# Side-chain changes in a minibinder against a fungal winged helix protein

The surface covered by the starting binder ran from a group of strands and their neighboring loops onto the side of a helix, mixing exposed nonpolar side chains with charged ones. It belonged to the homologous-pairing protein 2 winged helix domain-containing protein from Agaricomycetes.

Target sequence: MSTKPKQEAKVAVLKGQEAEDKVLEYVKKMNRPYGAVDVAANLKGAVPKTATQKILVALAEKGELTQKVYGKTTFFVYNQEKIDSLPPDKIADLKSELAKIEGENKALAAEVKSHSSELAKIKATPTDEEIDRQIADVQKAVW

Starting binder, a helical design of 93 residues: SEGFLRELERLVRRLKRAIPELRDVSDQDIEDVILTIQIQFGEEDEEMLRLLRAIARARDPRKAFLRIIEIFVEEYPNAIEAFEEVLRKLRGD

Predicted starting complex, target first:
């Protein structure tokens, strides 16, 4: 039984360019945000966690990956710009849509607040005349 | 910040309540879409949370969320494969 230790692929530690290629290949293939812990675990020890972290940072510095720090955790994702280049106006479209949605929500919230406040005033101290006026206003709104 | 990830988890559950079409999509798949958009665009944490809250409160949360994702994938078409499940559910396929 002098076969090669084929299970050793999962215990063989990659170094240098091989390790970098393996990390990049995985993150690119999955195209999802990962932390170093998750990448190292999914590579089953082929690249140790500390080496994986250093490689991910190096790849991000090269522009192969994009990174963002969230407190103690850093997430890396394949740089989406390395595909077909698109005009930057699409980023402006996203920001414009955010502003539009926020404006619509603010306007709706203000309208609800105004109607709630107006209704509270009507209910607080109605006179007979005020009650008749309120009935007339409701009838007009139905029509 | 680390608080962002906790708030993101909460907002994803809120989005799923507002968008029944996402009920069977995993929380992680939705988080991954949002994180990819934020990381690639370099969006600040509070701005992203504001966007997500606005989507959840929108008149049509499904359409609002779909529109944001479509803007992103138009710029980065290879993202379509990674977002396939979320896109399919939001488009009604």
């Amino acid at each position: 039984m002098s076969t090669k230790p084929k299970q050793e692929a999962k215990v063989a530690v990659l170094k240098g360019q091989e390790a970098e290629d393996k990390v990049l290949e995985y993150v690119k293939k999955m195209n999802r945000p990962y932390g170093a812990v998750d990448v190292a675990a999914n590579l089953k020890g082929a690249v140790p966690k500390t080496a994986t972290q250093k490689i991910l940072v190096a790849l991000a510095e090269k522009g192969e990956l994009t990174q963002k720090v969230y407190g103690k955790t850093t997430f890396f994702v394949y740089n989406q710009e390395k595909i077909d280049s698109l005009p930057p106006d699409k980023i402006a479209d996203l920001k414009s849509e955010l502003a539009k949605i926020e404006g619509e929500n603010k306007a709706l919230a203000a309208e609800v607040k105004s109607h709630s406040s107006e209704l509270a005033k009507i209910k607080a101290t109605p006179t007979d005349e005020e009650i008749d006026r309120q009935i007339a206003d409701v009838q007009k709104a139905v029509w | 910040s680390e608080g962002f990830l906790r708030e993101l988890e909460r907002l994803v559950r809120r989005l799923k309540r507002a968008i029944p079409e996402l009920r069977d999509v995993s929380d992680q798949d939705i988080e991954d879409v949002i994180l990819t958009i934020q990381i690639q665009f370099g969006e600040e944490d509070e701005e992203m949370l504001r966007l997500l809250r606005a989507i959840a409160r929108a008149r049509d949360p499904r359409k609002a969320f779909l529109r944001i994702i479509e803007i992103f994938v138009e710029e980065y078409p290879n993202a379509i494969e990674a977002f396939e499940e979320v896109l399919r559910k939001l488009r009604g396929d």

All structures and binding effects described here came from computation, not from experiment. Each candidate was built on the current lead, the best design up to that point, and compared with it.

## Candidate 1: Q38N

Q38N shortened a glutamine in binder helix 2 that lay against target K68 and Y70 and hydrogen-bonded to Y70. Predicted binding was reduced, and the change was dropped. Asparagine kept a hydrogen bond to Y70 but lost the packing, suggesting that the length of glutamine mattered as well as its amide.

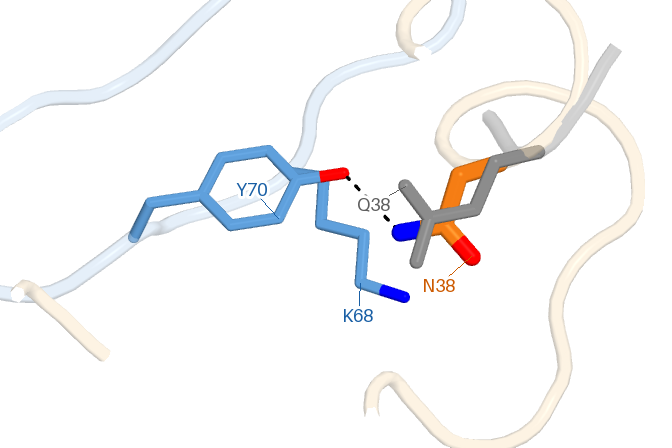
Q38N beside target K68 and Y70, with the old side chain gray, the new one orange and target residues blue. In every panel, a dashed line is a polar contact in that particular model; the discussion ignores those that don't recur across predictions.

## Candidate 2: F41M, E43R and A58S

Binder F41, in helix 2, rested on target L94. In the binder's loops, E43 grazed target K68 and K95, and A58 grazed N105. The candidate scored above the starting design and became the current lead. M41 met target L86 and W143, while R43 and S58 made only light contacts. Flexible methionine may have fitted better than a rigid ring, but none of the changes could be credited separately.

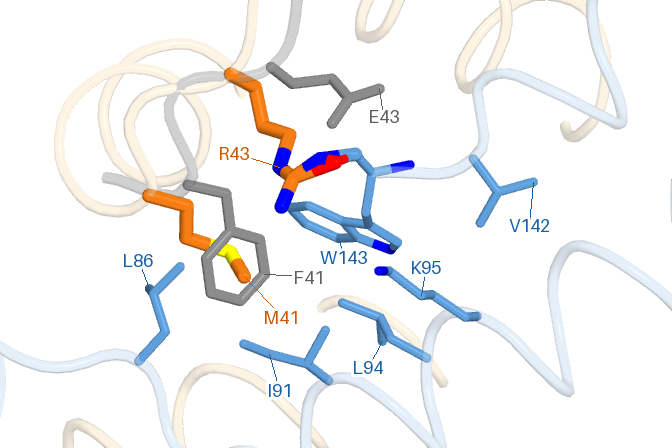
F41M and E43R with target L86, I91, L94, K95, V142 and W143.

## Candidate 3: Q38T, Q40N and I71E

In binder helix 2, Q38 contacted target K68 and Y70, and Q40 hydrogen-bonded to target N79 and the Q80 backbone. Binder I71, in helix 4, lay against target L94. The combination was expected to hurt and was discarded. The binder shifted, T38 made only glancing contact, N40 lost the hydrogen bonds, and E71 had no stable partner. Shorter reach and the loss of a nonpolar contact could both have contributed.

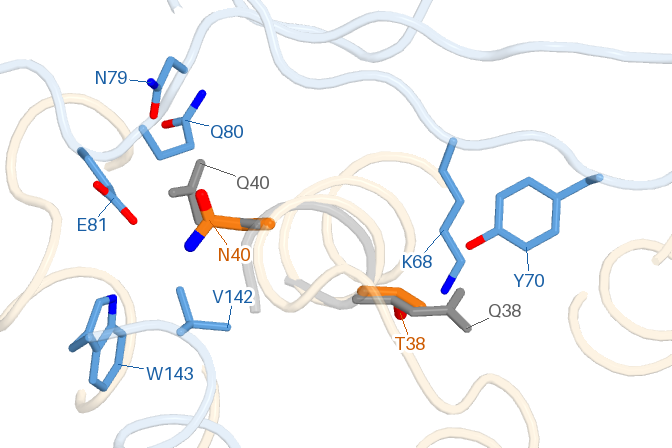
Q40N and Q38T near target K68, Y70, N79 and Q80, with the old binder overlaid on the new pose.

## Candidate 4: R50K, L51F and S58P

In binder helix 3, R50 brushed target V138 and L51 sat against target L98, while loop residue S58 skimmed target N105. This candidate scored below the current lead. F51 contacted target V142 instead of L98, and neither K50 nor P58 held a contact. The larger ring may have suited the L98 site poorly, or proline may have constrained the loop.

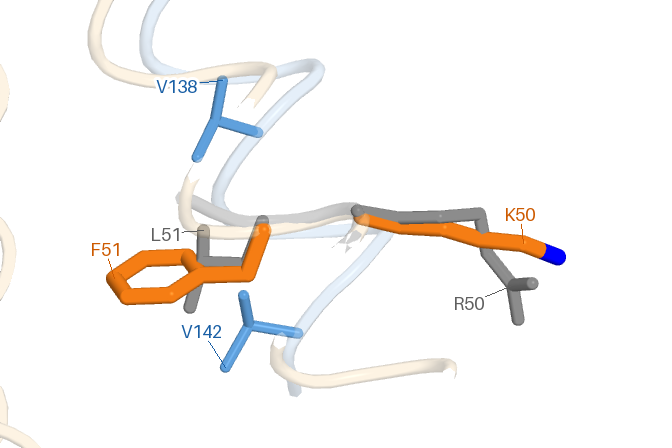
L51F and R50K near target V138 and V142, with the old binder overlaid on the new pose.

## Candidate 5: E47L

Leucine replaced a glutamate of binder helix 3 that only just reached target A141. Predicted binding was reduced, so E47 stayed. L47 made faint contact with target V138 and A141, and the binder moved, separating its Q38 from target Y70. New contacts with target D128, Q134 and W143 apparently did not compensate.

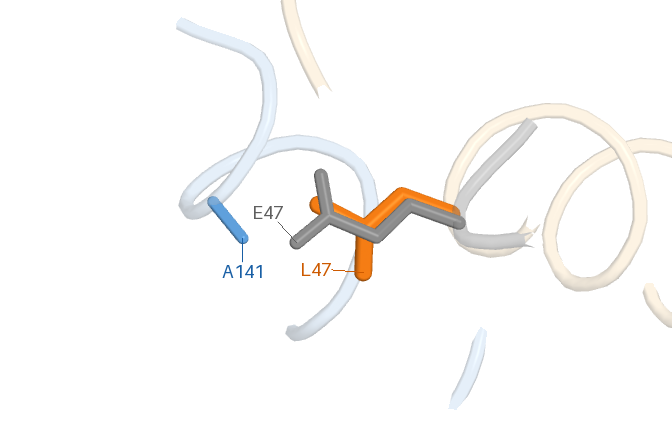
E47L beside target A141, with the old binder overlaid on the new pose.

## Candidate 6: Q40E

Q40E put an acid in place of the helix 2 amide that hydrogen-bonded to target N79 and the Q80 backbone. It scored far below the current lead. In a shifted pose, E40 kept the backbone bond but exchanged N79 for target T66. Charged glutamate cannot donate a side-chain hydrogen bond and is costly to remove from water, which may explain the preference for glutamine.

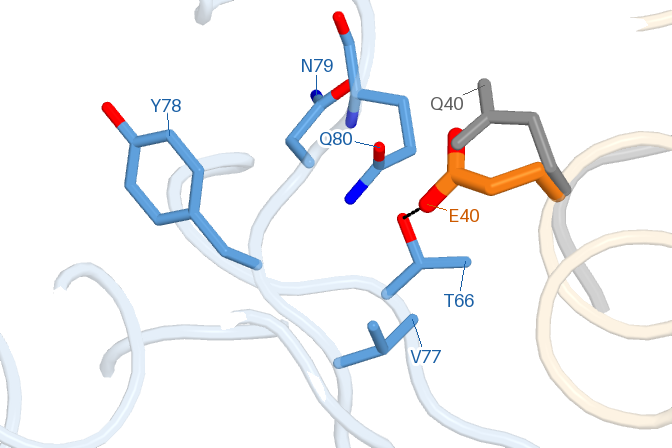
Q40E among target T66, V77, Y78, N79 and Q80, with the old binder overlaid on the new pose.

## Candidate 7: L5E, T36V and E47D

Binder L5, in helix 1, nestled against target Y70 and F75. T36 in helix 2 lightly touched target P33, V77 and Q80, as E47 did A141. Predicted binding was greatly reduced, and all three changes were dropped. The binder could not be placed reliably, leaving its new contacts unknown. A charge beside the aromatic patch was a plausible cause, although L5E was not tested alone.

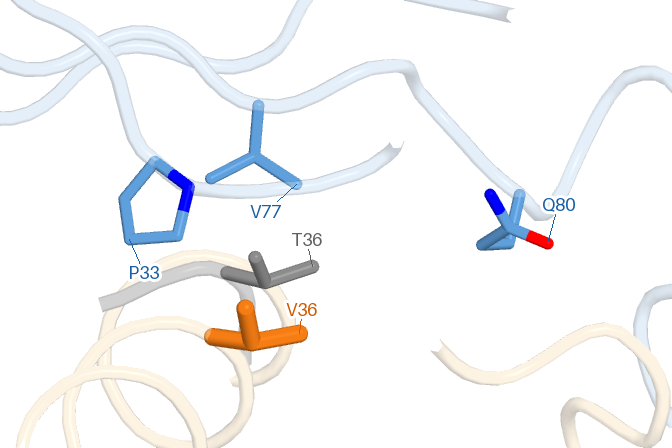
T36V with target P33, V77 and Q80.

## Candidate 8: E75A

E75A trimmed a glutamate in binder helix 4 that leaned on target P87. The change was expected to help and was carried forward. A75 had no lasting contact with the target, so any benefit may have come from removing an awkwardly placed charge or from alanine's preference for helices.

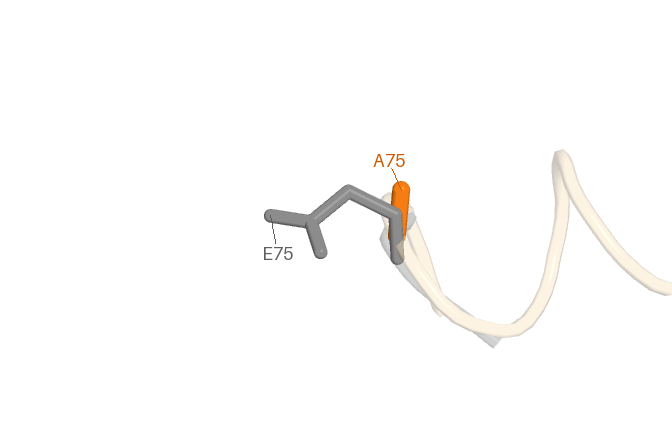
E75A, with the old binder overlaid on the new pose and no target residue close enough to draw.

## Candidate 9: R91K

R91K exchanged one basic residue for another in binder helix 5, where arginine had no regular partner on the target. Predicted binding was improved, making this the current lead. Lysine did not engage the target either, so contacts at this position did not explain the gain.

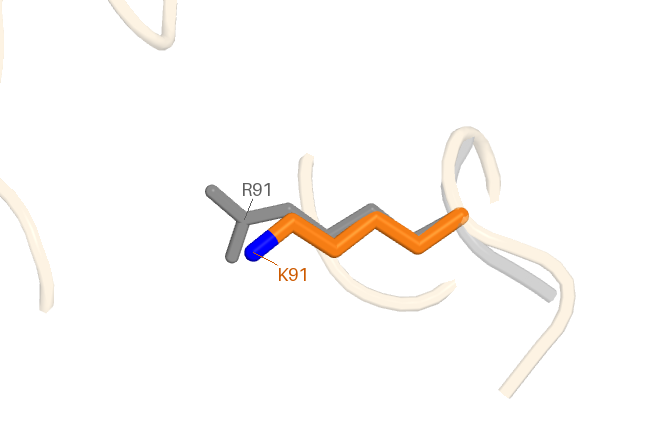
R91K, with the old binder overlaid on the new pose and no target residue in range.

## Candidate 10: R43I

In the model of the current lead, binder loop residue R43 now lay along target L98 and formed a salt bridge with E102. Replacing it with isoleucine was expected to hurt badly, and arginine was retained. I43 only grazed target K68 and L94, and other binder residues lost contact with target K95, L98 and N105. Arginine probably suited the site because its long stem could cover a nonpolar residue while its tip reached an acid.

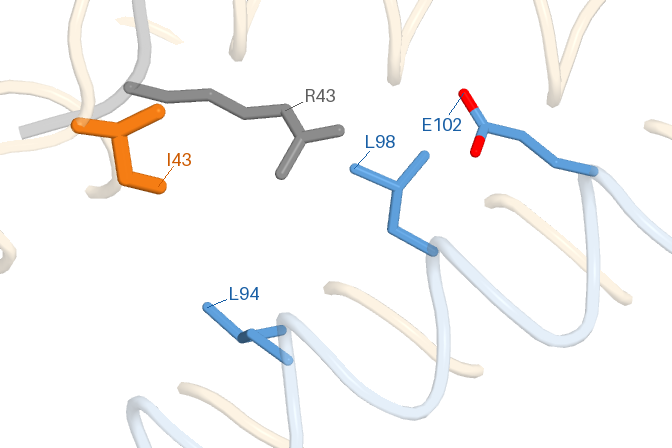
R43I with target L94, L98 and E102.

## Candidate 11: R43I, K63R and I68V

R43I, at the residue spanning target L98 and E102, came with two changes in binder helix 4. There, K63 had no persistent contact and I68 touched target L98 and I101. The candidate scored far below the current lead. The salt bridge from position 43 vanished, V68 moved to target L94, and R63 remained unengaged. Given its effect alone, R43I could have accounted for the decline.

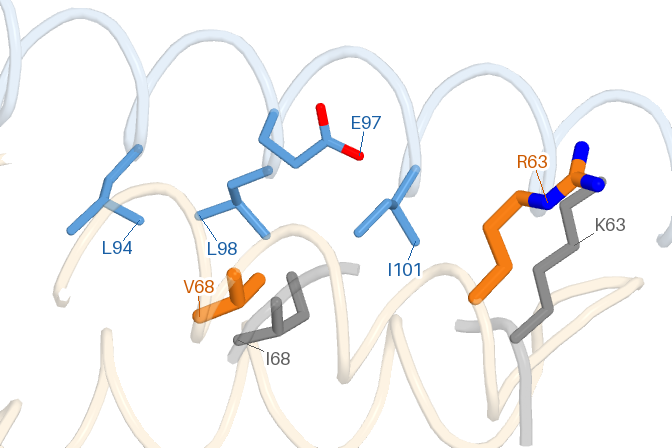
I68V and K63R with target L94, E97, L98 and I101.

## Candidate 12: I68V

By itself, I68V removed a methyl group from the binder side chain facing target L98 and I101. Predicted binding was essentially unchanged, and the current lead kept I68. Valine held on to L98 but not I101, while binder A75 gained a backbone hydrogen bond to target L86. This tolerance further implicated R43I in the preceding candidate.

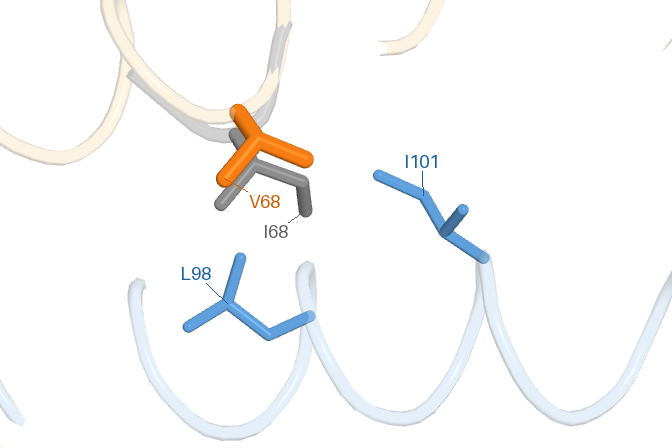
I68V beside target L98 and I101.

## Candidate 13: I80S

Serine replaced I80 of binder helix 5, which made no consistent target contact. The result scored below the current lead and was set aside. S80 reached target N31, while binder A82 lost its contact there. The isoleucine may have supported the binder's own packing in a way a small polar residue could not.

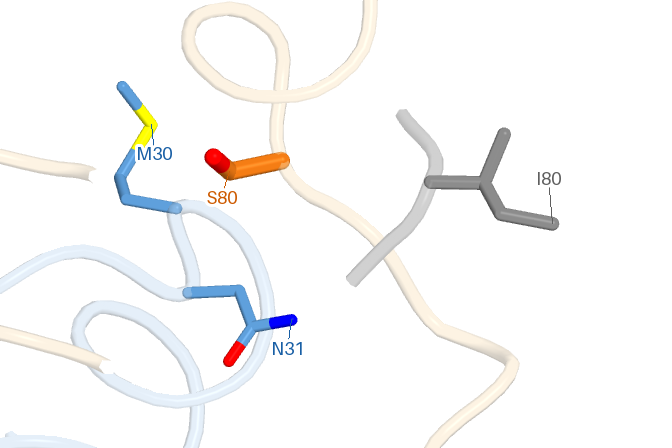
I80S near target M30 and N31, with the old binder overlaid on the new pose.

## Candidate 14: I37Q

I37Q placed a polar side chain at a position in binder helix 2 that did not steadily engage the target. It was expected to hurt and was not kept. Q37 also found no partner, and binder M41 and F72 lost contact with target L94. The effect was probably indirect, through the arrangement of the binder's helices.

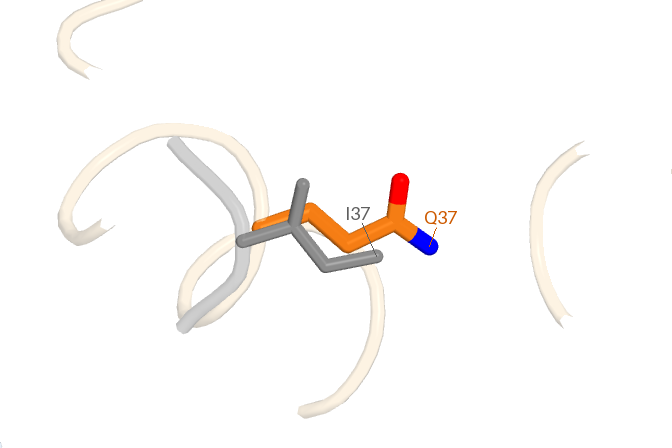
I37Q, with no target residue near enough to show.

## Candidate 15: R43I, R59P and A82G

Binder R43 contacted target L98 and E102, loop residue R59 had no fixed partner, and A82 in helix 5 sat against target N31. Predicted binding was sharply reduced, and the current lead stood. I43 met target L94 but could form no salt bridge, P59 brushed target N105 and L108, and G82 only skimmed target R32. Losing R43 was again a likely cause, with the other contributions unresolved.

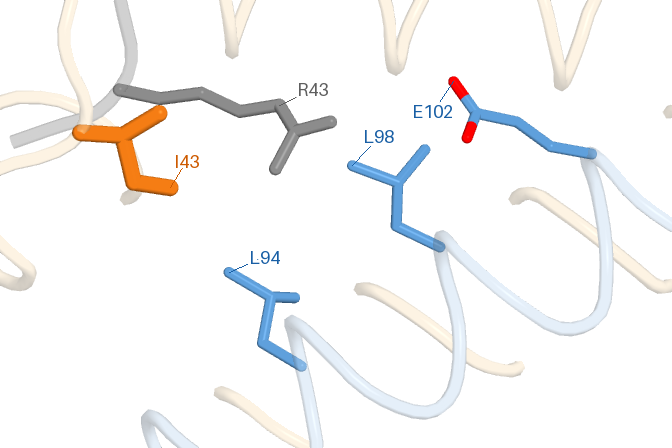
R43I near target L94, L98 and E102.

## Candidate 16: I71A

I71A cut back the binder helix 4 side chain that rested on target L94 and E97. This candidate scored far below the current lead. Alanine still touched both residues, so the identity of the partners did not explain the loss. A lone methyl group presumably buried much less surface than isoleucine had.

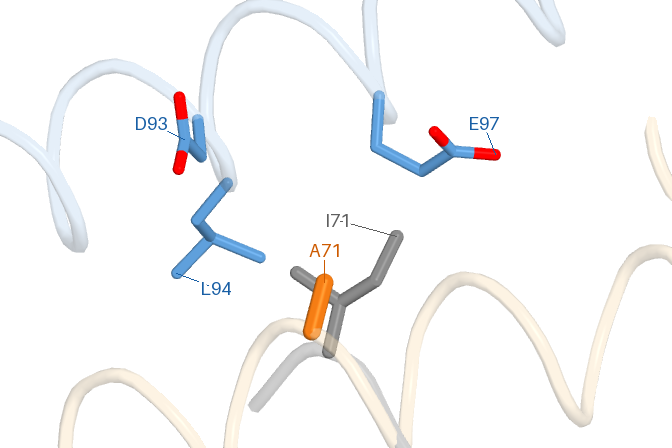
I71A with target D93, L94 and E97.

## Candidate 17: L5W

L5W enlarged the binder helix 1 residue lying against target Y70 and F75. The change was expected to hurt, so leucine remained. Tryptophan reached the same rings, but binder L35 lost contact with F75. The added bulk may have crowded a patch shared by several binder side chains.

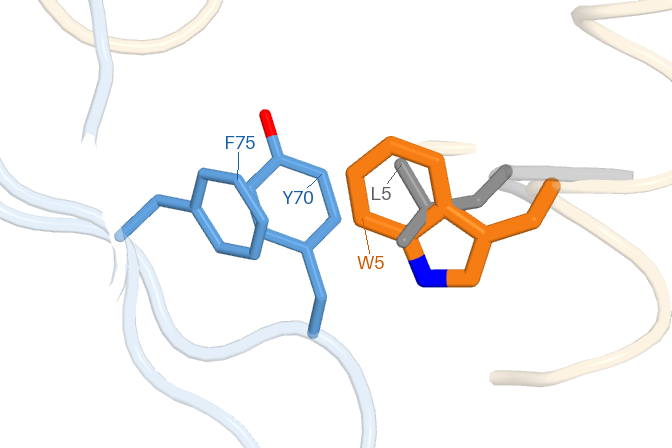
L5W beside target Y70 and F75, with the old binder overlaid on the new pose.

## Candidate 18: Q38N, R59P and E85R

Binder Q38 touched target K68 and Y70, whereas loop residue R59 and helix 5 residue E85 had no sustained contacts. Predicted binding was greatly reduced, and none of the changes was adopted. N38 made only a backbone hydrogen bond with Y70, P59 met target L108, and R85 stayed free. Binder D29 also lost its salt bridge to target R32. Q38N probably contributed, but its milder effect alone, on an earlier lead, hinted at further costs.

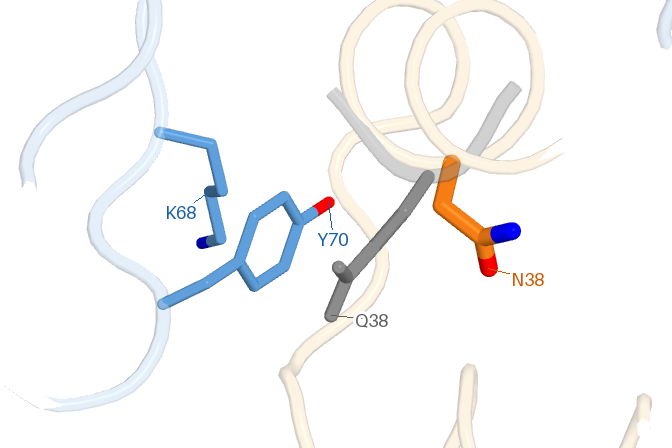
Q38N with target K68 and Y70.

## The design carrying F41M, E43R, A58S, E75A and R91K

Candidate 9 was the best overall. It scored far above the starting design, and its interface was predicted with confidence.

Final sequence: SEGFLRELERLVRRLKRAIPELRDVSDQDIEDVILTIQIQMGREDEEMLRLLRAIARSRDPRKAFLRIIEIFVEAYPNAIEAFEEVLRKLKGD

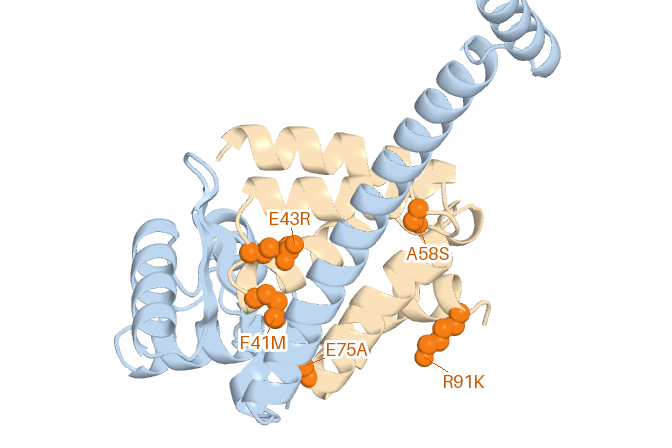
The whole final complex, with the target pale blue, the binder pale orange and side chains that differ from the start as orange spheres.

## What the target wants from a binder

The predictions favored nonpolar cover for the patch around target Y70 and F75, supplied by binder F4, L5, L35 and I39, with leucine preferred over tryptophan at position 5. Nearby, they favored full-length neutral amides: binder Q38 against target K68 and Y70, and binder Q40 at target N79 and Q80. Acidic binder residues complemented the basic rim, with D29 and D32 paired to target R32 and D45 to target K68.

Along the target helix, the favored design covered L94, L98 and I101 with binder M41, L51, I68, I71 and F72, and met target E102 with binder R43 and R50. Position 43 appeared to need a long basic side chain and position 71 a substantial nonpolar one, whereas position 68 tolerated valine.

The predictions argued against shortening binder Q38, putting an acid at position 40, replacing R43 with isoleucine or shrinking I71 to alanine. They also disfavored leucine at position 47 and polar replacements for I37 and I80, so a residue with little target contact was not necessarily free to change.